# Antibody swaps against a DUF559 domain-containing protein

The starting design is an antibody Fv that sits along a helix of its target, a DUF559 domain-containing protein from a marine sediment metagenome. All structures and binding effects here are computed predictions and may be mistaken.

Target: MSKLSDEVYDKFREWYPHFTIRKEHYVNYKGSRLFFDFFIKELNLLIECQGQQHYEFNKHFHGDKLVFLDSKARDNLKIEYAEENRMALMLIRYNDKIEYRLMQSNIMKAILKVKLS

Starting design: VH: DVQLQESGPSLVKPSQTLSLTCSVTGDSIIDEAWSWIRKFPGNRLEYMGYVFDDGNNFYNPSLKSRISITRDTSKNQYYLDLNSVTTEDTATYYCANPIQEYWGQGTLVTVSA VL: DIVLTQSPATLSVTPGNSVSLSCRASQSVSFQLHWYQQKSHESPRLLIKFISEKVSGIPSRFSGSGSGTDFTLSINSVETEDFGMYFCQQFNGLLPTFGGGTKLEIK

Backbone model:
């Protein structure tokens, strides 16, 4: 679990004490093992915390550009899985503030996007 | 603190377009869902529609494309346009972000000849 | 559309007594069932979200319960400031809908 993931978990437990929050939610999809940082059963919501390495190539984290591009391909599989199973997917970025108002808005936007699709 | 305030005409004639403005002040609200809700005489509430900052929207089918909800981010405002109104559109109109528990104070719009 | 039926339409109560307000949905609304209070000449005020999660600043005498299609708002020891309209609202369908409301009035 990253520092971001730990902060998100602690805040969400505080704000939503009645929700079931599963850490490191595993799925097998199209031959790939996919892990989401959290799954909230009551909302049918997958949560993915993404560090800076998801958005920029960085030699220290990726080694070379092909590893970075493969990481992006796996991110696309997670999006595809969520869409195929009609689950909400919320992305929390490394530079996001973990504040109640922002997170509540993002949760509801993720849920509504599923309904509108 | 965030505040929402509706503005626009209080009287509109049938067949005209009802146009309302919601002004948002206080802390920044960015990347929010924006909505209009109305309350008819007799206390019936109706969700009119919502729009996201990414351009996706949903409008109540009962309004049959008469409705448009738009935003001007430079003015921190969003708008309701309801075309071809009838007396049945007489209601108190609220702008709201119900996800964040913000509601305007409401504005009564009467549609009358 | 998901229809929410609230009962009773009017509930007369003496302050200090407890009441329960019913909301039934025409189909499952999952956890997307919320309760609002609206006093005369005021905007709706969210009381309870996700069936049972009290909004910050809402008095402890308010609580929500239920599942599936049957939901209850409970007010333990009603106070004079509690009189007004109460609406349930669902956000599980594409079109959010409200119940017809329960008027809570002094007996």
């Amino acid at each position: 679990m990253s520092k971001l993931s730990d902060e998100v978990y602690d805040k969400f437990r505080e704000w939503y004490p009645h929700f079931t929050i599963r850490k490191e939610h595993y799925v097998n999809y199209k031959g790939s093992r996919l892990f989401f940082d959290f799954f909230i059963k009551e909302l049918n919501l997958l949560i993915e915390c993404q560090g800076q390495q998801h958005y920029e190539f960085n030699k220290h984290f990726h080694g070379d550009k092909l590893v970075f591009l493969d990481s992006k391909a796996r991110d696309n599989l997670k999006i595809e899985y969520a869409e195929e199973n009609r689950m909400a997917l919320m992305l929390i970025r490394y530079n996001d503030k973990i504040e109640y108002r922002l997170m509540q808005s993002n949760i509801m936007k993720a849920i509504l996007k599923v309904k509108l699709s | 603190d965030v505040q929402l305030q509706e503005s626009g005409p209080s009287l509109v004639k049938p067949s005209q377009t009802l146009s309302l403005t919601c002004s948002v002040t206080g802390d920044s609200i960015i990347d929010e869902a924006w909505s209009w809700i109305r309350k008819f005489p007799g206390n019936r509430l109706e969700y009119m529609g919502y729009v996201f900052d990414d351009g996706n929207n949903f409008y109540n089918p009962s309004l049959k494309s008469r409705i448009s909800i738009t935003r001007d981010t430079s003015k921190n405002q969003y708008y309701l346009d309801l075309n071809s109104v009838t007396t049945e559109d007489t209601a108190t109109y609220y702008c709201a972000n119900p996800i964040q528990e913000y509601w305007g104070q409401g504005t009564l719009v009467t549609v009358s000849a | 559309d998901i229809v929410l039926t609230q009962s009773p339409a009017t509930l007369s109560v003496t302050p200090g007594n407890s009441v329960s307000l019913s909301c039934r949905a025409s189909q499952s609304v999952s956890f997307q069932l919320h309760w609002y209070q609206q006093k005369s000449h005021e905007s709706p005020r969210l009381l309870i979200k996700f069936i049972s999660e009290k909004v910050s600043g809402i008095p402890s005498r308010f609580s929500g319960s239920g599942s599936g299609t049957d939901f209850t708002l409970s007010i333990n020891s009603v106070e004079t400031e509690d009189f007004g309209m109460y609406f349930c609202q669902q956000f599980n369908g594409l079109l959010p809908t409200f119940g017809g409301g329960t008027k809570l009035e002094i007996k």

Numbering is sequential along each chain. Heavy-chain loops cover the target helix from Arg101 to Leu116, pairing acids with its lysines and aromatic rings with its leucines. The light chain shares the helix's far end and reaches target His18, Phe19 and Glu42. Each candidate is compared with the reference, the best design so far.

## Heavy-chain Gln100→Tyr and light-chain Leu94→Trp

This pair is predicted to be deleterious. Heavy-chain Gln100 in CDR-H3 has no stable contact, while light-chain Leu94 in CDR-L3 rests on target Lys115 and Leu116. The larger rings may be hard to accommodate, but the candidate's placement is too uncertain to tell.

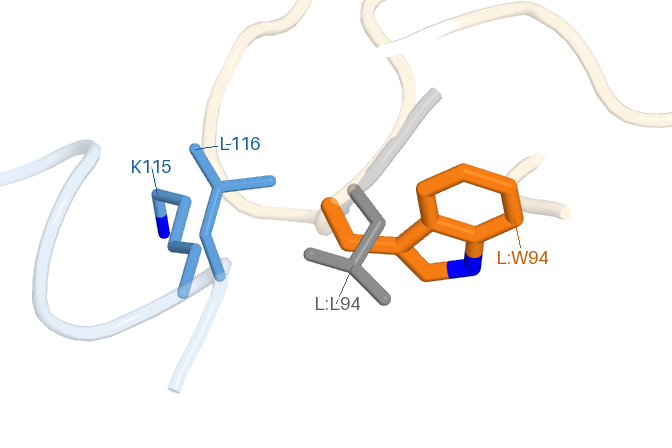
Light-chain Leu94→Trp, overlaid on the reference pose, near target Lys115 and Leu116, with the old side chain gray, the new orange and the target blue. Here and below, any dashes link polar atoms that lie close in one sampled model; the text counts only contacts that most of the models share.

## Heavy-chain Glu32→Thr and Ala33→Val

These CDR-H1 swaps are predicted to be beneficial. Heavy-chain Thr32 keeps glutamate's hydrogen bond to target Ser105, adds a backbone bond and touches Lys109. Heavy-chain Val33 reaches target Lys109 and Leu112, where alanine made no lasting contact. Closer packing plausibly outweighs the loss of heavy-chain Asp31's backbone bond to target Lys109. Both swaps enter the reference.

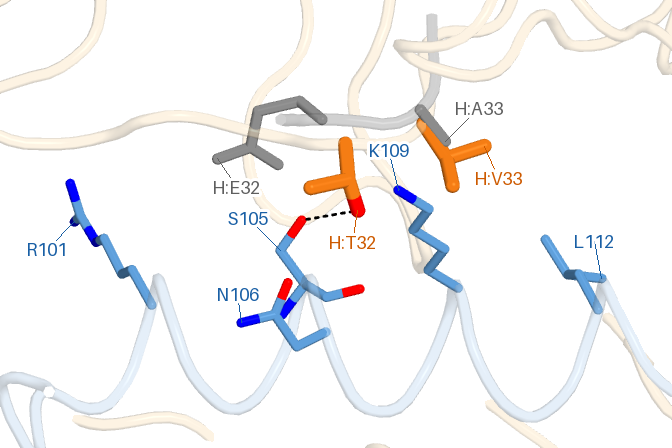
Heavy-chain Glu32→Thr and Ala33→Val with target Arg101, Ser105, Asn106, Lys109 and Leu112.

## Heavy-chain Ile29→Val, Phe58→Tyr and Glu101→Ser

The predicted effect is strongly deleterious. In the reference, heavy-chain Phe58 in CDR-H2 lies against target Leu116, Glu101 in CDR-H3 grazes target Tyr100, and Ile29 in CDR-H1 makes no consistent contact. No reliable pose emerges, so the cause stays open.

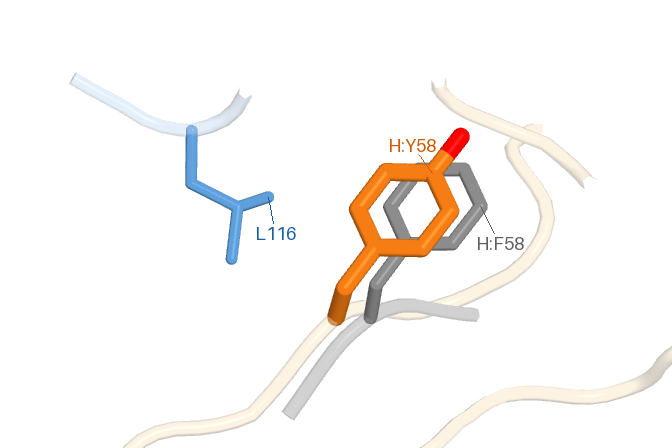
Heavy-chain Phe58→Tyr beside target Leu116.

## Heavy-chain Ile99→Ser, light-chain Phe31→Tyr and Glu53→Asn

Together these are predicted to be beneficial. Heavy-chain Ser99 in CDR-H3 gives up most of isoleucine's packing on target Gln104 and Met108. Light-chain Tyr31 in CDR-L1 stays against target Glu42. In CDR-L2, light-chain Asn53 keeps a bond to the target His18 backbone, trades its other His18 and Pro17 contacts for Phe19, and light-chain Ser52 gains a bond to His18. A better-seated loop may explain the gain. All three carry forward.

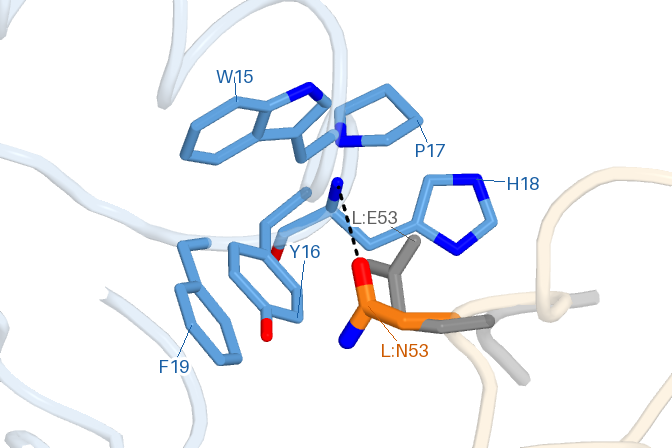
Light-chain Glu53→Asn with target Trp15 through Phe19.

## Heavy-chain Phe52→Met and light-chain Tyr31→Val

This candidate is predicted to be strongly deleterious. Heavy-chain Phe52 in CDR-H2 spans target Lys109, Leu112, Lys113 and Leu116, and light-chain Tyr31 covers target Glu42. With both rings gone, the Fv has no dependable placement, and neither swap can be singled out.

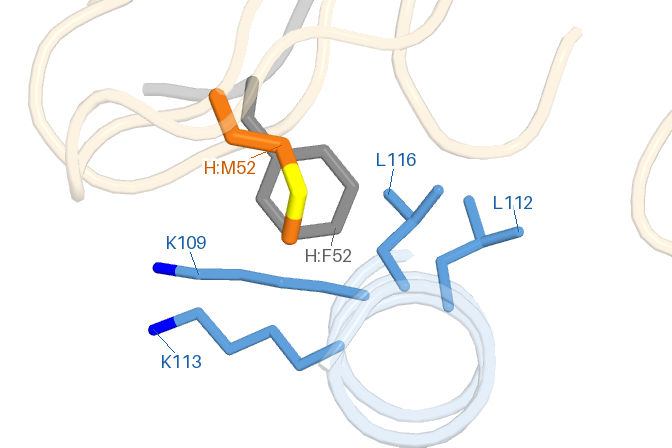
Heavy-chain Phe52→Met with target Lys109, Leu112, Lys113 and Leu116.

## Light-chain Tyr31→Phe, Phe91→Ser and Leu94→Asn

A strongly deleterious effect is predicted. Light-chain Phe31 still meets target Glu42. In CDR-L3, however, Ser91 abandons the ring's packing on target Met108 and Leu112, and Asn94 only brushes target Lys115 and Leu116. Small polar groups probably cover this greasy surface poorly. Light-chain Ser52 also releases target His18.

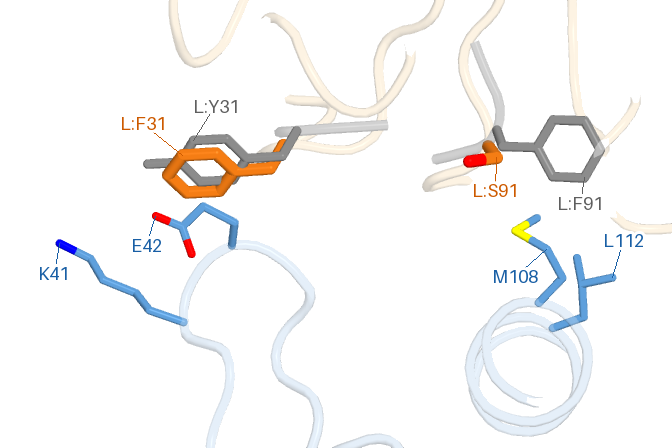
Light-chain Phe91→Ser and Tyr31→Phe with target Lys41, Glu42, Met108 and Leu112.

## Heavy-chain Gly26→Asp and light-chain Asn53→Trp

These swaps are predicted to be deleterious. Heavy-chain Asp26 in CDR-H1 loses glycine's backbone bond to target Arg101. Light-chain Trp53 spreads over target Trp15 through His18 but forfeits asparagine's bond to the His18 backbone. Broader packing apparently does not repay those losses.

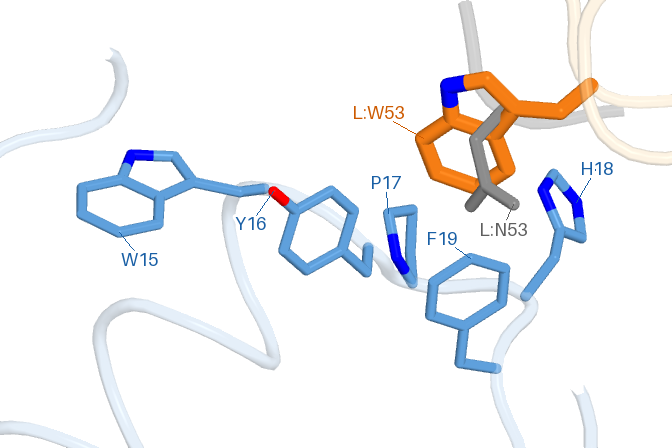
Light-chain Asn53→Trp with target Trp15 through Phe19.

## Heavy-chain Asp53→Tyr, light-chain Tyr31→His and Lys49→Met

The combination is predicted to be deleterious. Heavy-chain Tyr53 in CDR-H2 merely leans on target Lys109, where aspartate forms a salt bridge, and that lost charge pair is a plausible cost. Light-chain His31 stays on target Glu42. In the light-chain framework, Met49 settles against target Gln104, which lysine only skims.

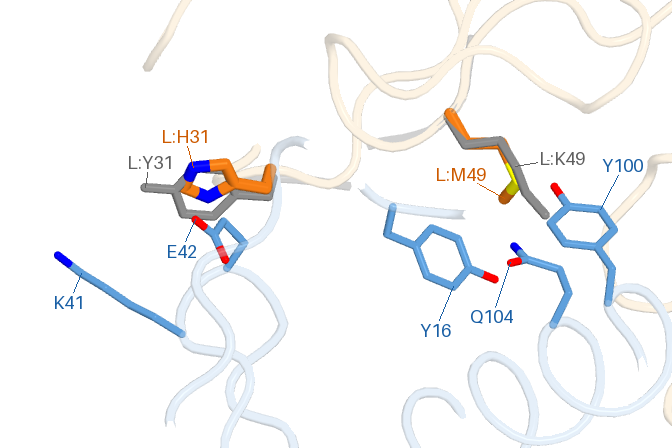
Light-chain Lys49→Met and Tyr31→His with target Tyr16, Lys41, Glu42, Tyr100 and Gln104.

## Heavy-chain Pro98→Gly and light-chain Pro96→Phe

Replacing these prolines is predicted to be beneficial. Heavy-chain Gly98 in CDR-H3 retains little of proline's contact with target Ser105. Light-chain Phe96 in CDR-L3, previously without a stable contact, now covers target Met108 and Leu112, while light-chain Phe91 withdraws from Leu112. New nonpolar packing, a more flexible loop or both could be responsible. The pair joins the reference.

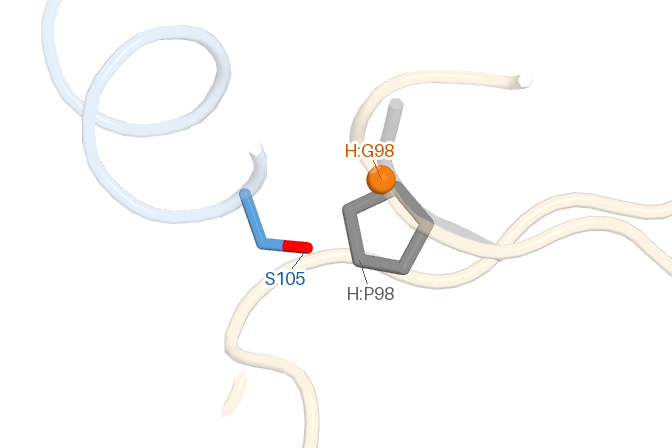
Heavy-chain Pro98→Gly beside target Ser105.

## Heavy-chain Ser99→Val and light-chain Tyr31→Trp

Both enlargements together are predicted to be strongly deleterious. Heavy-chain Val99 adds target Met108 to serine's contact with Gln104, and light-chain Trp31 remains on target Glu42. Light-chain Asn53 leaves target Phe19, but the contacts hardly explain so large a decline.

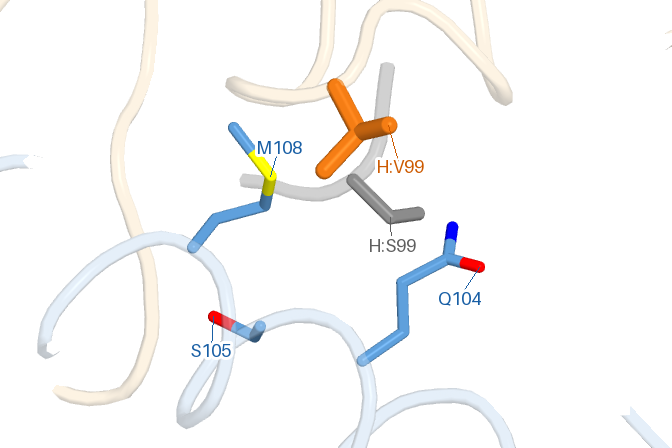
Heavy-chain Ser99→Val with target Gln104, Ser105 and Met108.

## Light-chain Tyr31→Phe and Phe96→Leu

Here the predicted effect is neutral, and the reference stands. Light-chain Phe31 keeps the target Glu42 contact. Light-chain Leu96 loses target Met108 and scarcely reaches Leu112, while light-chain Phe91 picks up target Ile111, perhaps compensating. Neither the hydroxyl at 31 nor the ring at 96 looks essential.

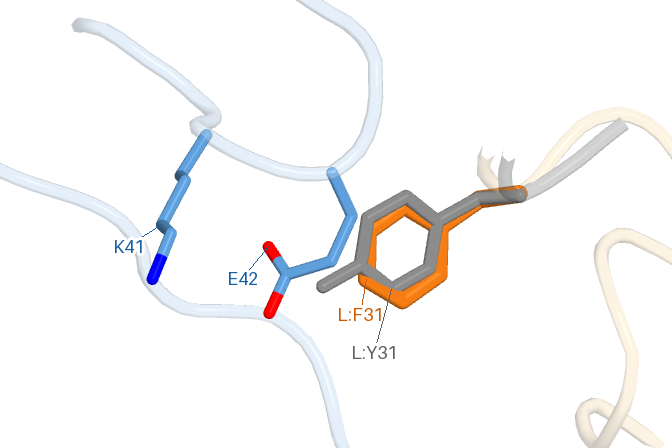
Light-chain Tyr31→Phe with target Lys41 and Glu42.

## Heavy-chain Asp31→Asn and Thr32→Glu, light-chain Asn53→Thr

This set is predicted to be deleterious. The pose shifts, and the salt bridge to target Arg101 passes from heavy-chain position 31 to Glu32, which drops threonine's bonds to target Ser105 and Asn106. Heavy-chain Asn31 keeps only faint contact. Light-chain Thr53 loses target Tyr16, Phe19 and the His18 backbone bond, possibly loosening that edge.

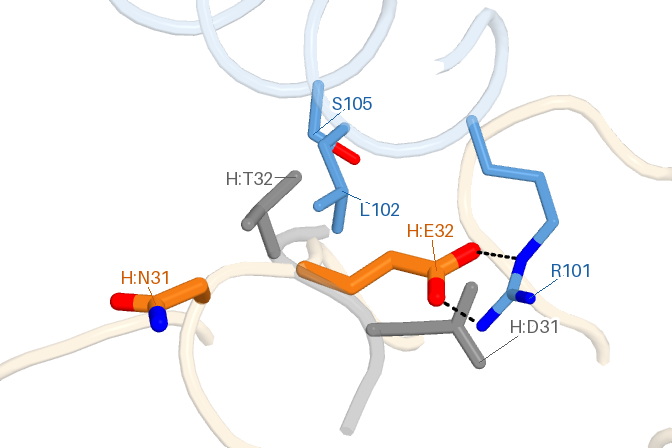
Heavy-chain Thr32→Glu and Asp31→Asn, with the reference overlaid on the new pose, near target Arg101, Leu102 and Ser105.

## Heavy-chain Asp31→Ser and light-chain Tyr31→His

The pair is predicted to be strongly deleterious. Heavy-chain Ser31 surrenders aspartate's salt bridge to target Arg101 and hydrogen bond to Ser105, and no new bridge replaces it. That is a likely cost, although light-chain His31 may contribute despite staying on target Glu42.

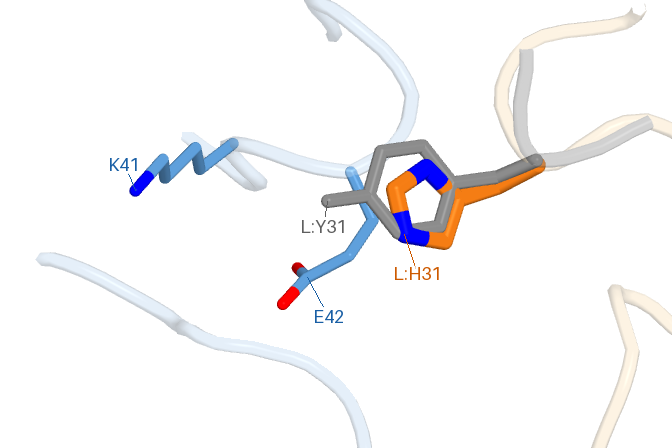
Light-chain Tyr31→His with target Lys41 and Glu42.

## Heavy-chain Tyr50→Ile and light-chain Tyr31→Glu

Again the prediction is strongly deleterious. Heavy-chain Ile50 in CDR-H2 hardly reaches target Leu112, which tyrosine packs against. Light-chain Glu31 places an acid against target Glu42, probably a repulsive pairing, and light-chain Ser52 and Asn53 lose hydrogen bonds to target His18.

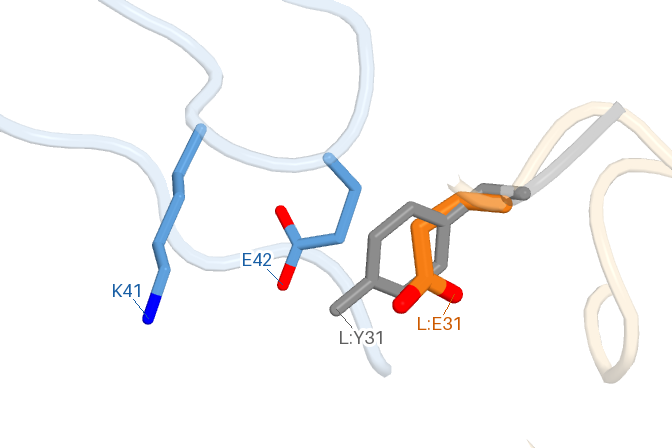
Light-chain Tyr31→Glu with target Lys41 and Glu42.

## Heavy-chain Asp31→Asn, light-chain Tyr31→Phe and Asn53→Thr

These conservative swaps are predicted to be strongly deleterious. Heavy-chain Asn31 exchanges the target Arg101 bridge and Ser105 bond for a backbone bond to Lys109. Light-chain Phe31 stays on target Glu42, but Thr53 retains only target Tyr16, and Ser52 lets go of target His18. Polar anchors seem to weaken on both chains at once.

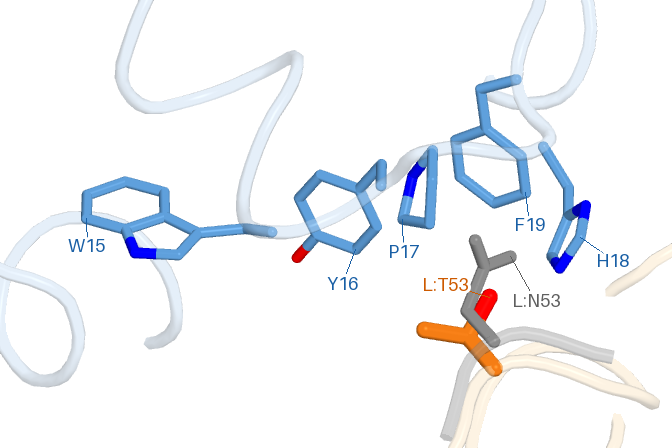
Light-chain Asn53→Thr with target Trp15 through Phe19.

## Heavy-chain Thr32→Glu and Phe52→Ile, light-chain Phe91→Leu

The three swaps are predicted to be beneficial. In a shifted pose, heavy-chain Glu32 trades threonine's bonds to target Ser105 and Asn106 for a salt bridge with Arg101, and heavy-chain Val33 bonds to target Ser105 through its backbone. Heavy-chain Ile52 keeps only target Lys109, and light-chain Leu91 leaves target Met108. The smaller side chains may let the Fv reseat. Unlike the earlier Glu32 candidate, this one retains heavy-chain Asp31 and light-chain Asn53. It becomes the reference.

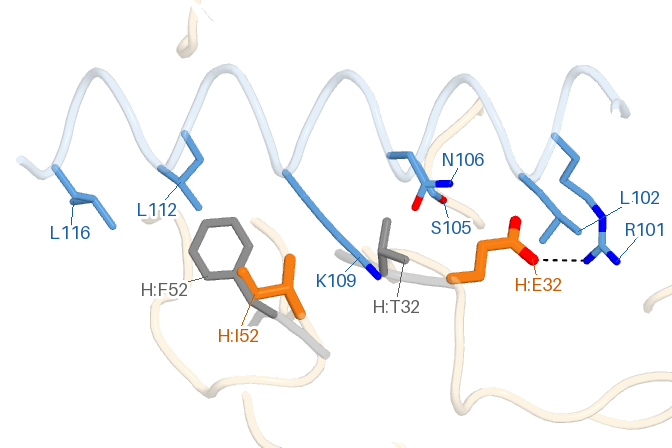
Heavy-chain Thr32→Glu and Phe52→Ile with target Arg101, Leu102, Ser105, Asn106, Lys109, Leu112 and Leu116.

## Heavy-chain Phe58→Ile, light-chain Phe50→Leu and Ile51→Ser

Trimming these side chains is predicted to be deleterious. Heavy-chain Ile58 preserves the target Leu112 contact. In CDR-L2, light-chain Leu50 keeps target Tyr16 but loses Phe19 and Tyr100, and Ser51 leaves target His18. Light-chain Ser30 and Tyr31 also slip off target Glu42, suggesting that CDR-L2 packing supports the neighboring loop.

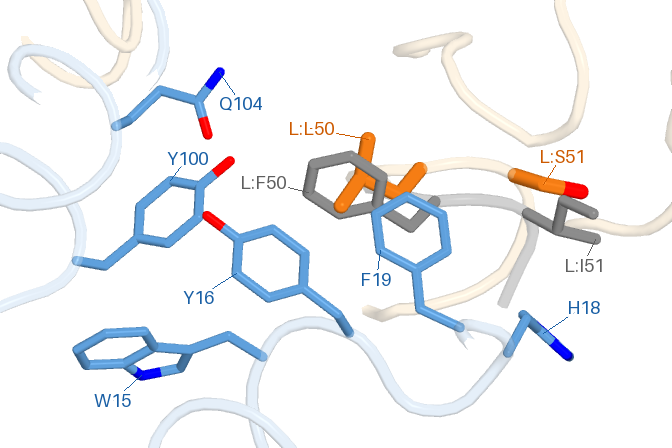
Light-chain Phe50→Leu and Ile51→Ser with target Trp15, Tyr16, His18, Phe19, Tyr100 and Gln104.

## What the target asks of a binder

The best design overall is the reference formed by heavy-chain Thr32→Glu and Phe52→Ile with light-chain Phe91→Leu. Its modelled interface is confident, and it is predicted to be far better than the start.

Final design: VH: DVQLQESGPSLVKPSQTLSLTCSVTGDSIIDEVWSWIRKFPGNRLEYMGYVIDDGNNFYNPSLKSRISITRDTSKNQYYLDLNSVTTEDTATYYCANGSQEYWGQGTLVTVSA VL: DIVLTQSPATLSVTPGNSVSLSCRASQSVSYQLHWYQQKSHESPRLLIKFISNKVSGIPSRFSGSGSGTDFTLSINSVETEDFGMYFCQQLNGLLFTFGGGTKLEIK

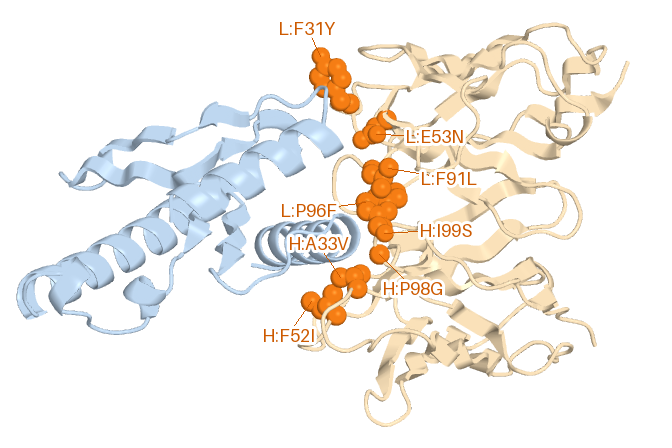
The final complex, with the target pale blue, the binder pale orange and side chains that differ from the start as orange spheres.

Because the swaps come in groups, individual preferences are inferences. On the target helix, the predictions favor acids facing the basic residues: heavy-chain Asp27 and Glu32 at Arg101, and Asp53 at Lys109. Heavy-chain Asp31 is also worth keeping, since every candidate replacing it is predicted to be deleterious. The target's Met108, Ile111 and Leu112 suit nonpolar cover, supplied by heavy-chain Val33, Tyr50 and Phe58 and light-chain Leu94 and Phe96. Small residues at heavy-chain 98 and 99 accompany predicted gains.

At the other edge, the predictions favor light-chain Phe50 against target Tyr16, Phe19 and Tyr100, with light-chain Ser52 and Asn53 hydrogen bonding to target His18 and the nearby backbone. Light-chain position 31 suits tyrosine, or probably phenylalanine, over target Glu42. The predictions discourage an acid there, small polar residues at light-chain 91 and 94 together, and added bulk that displaces a salt bridge or hydrogen bond.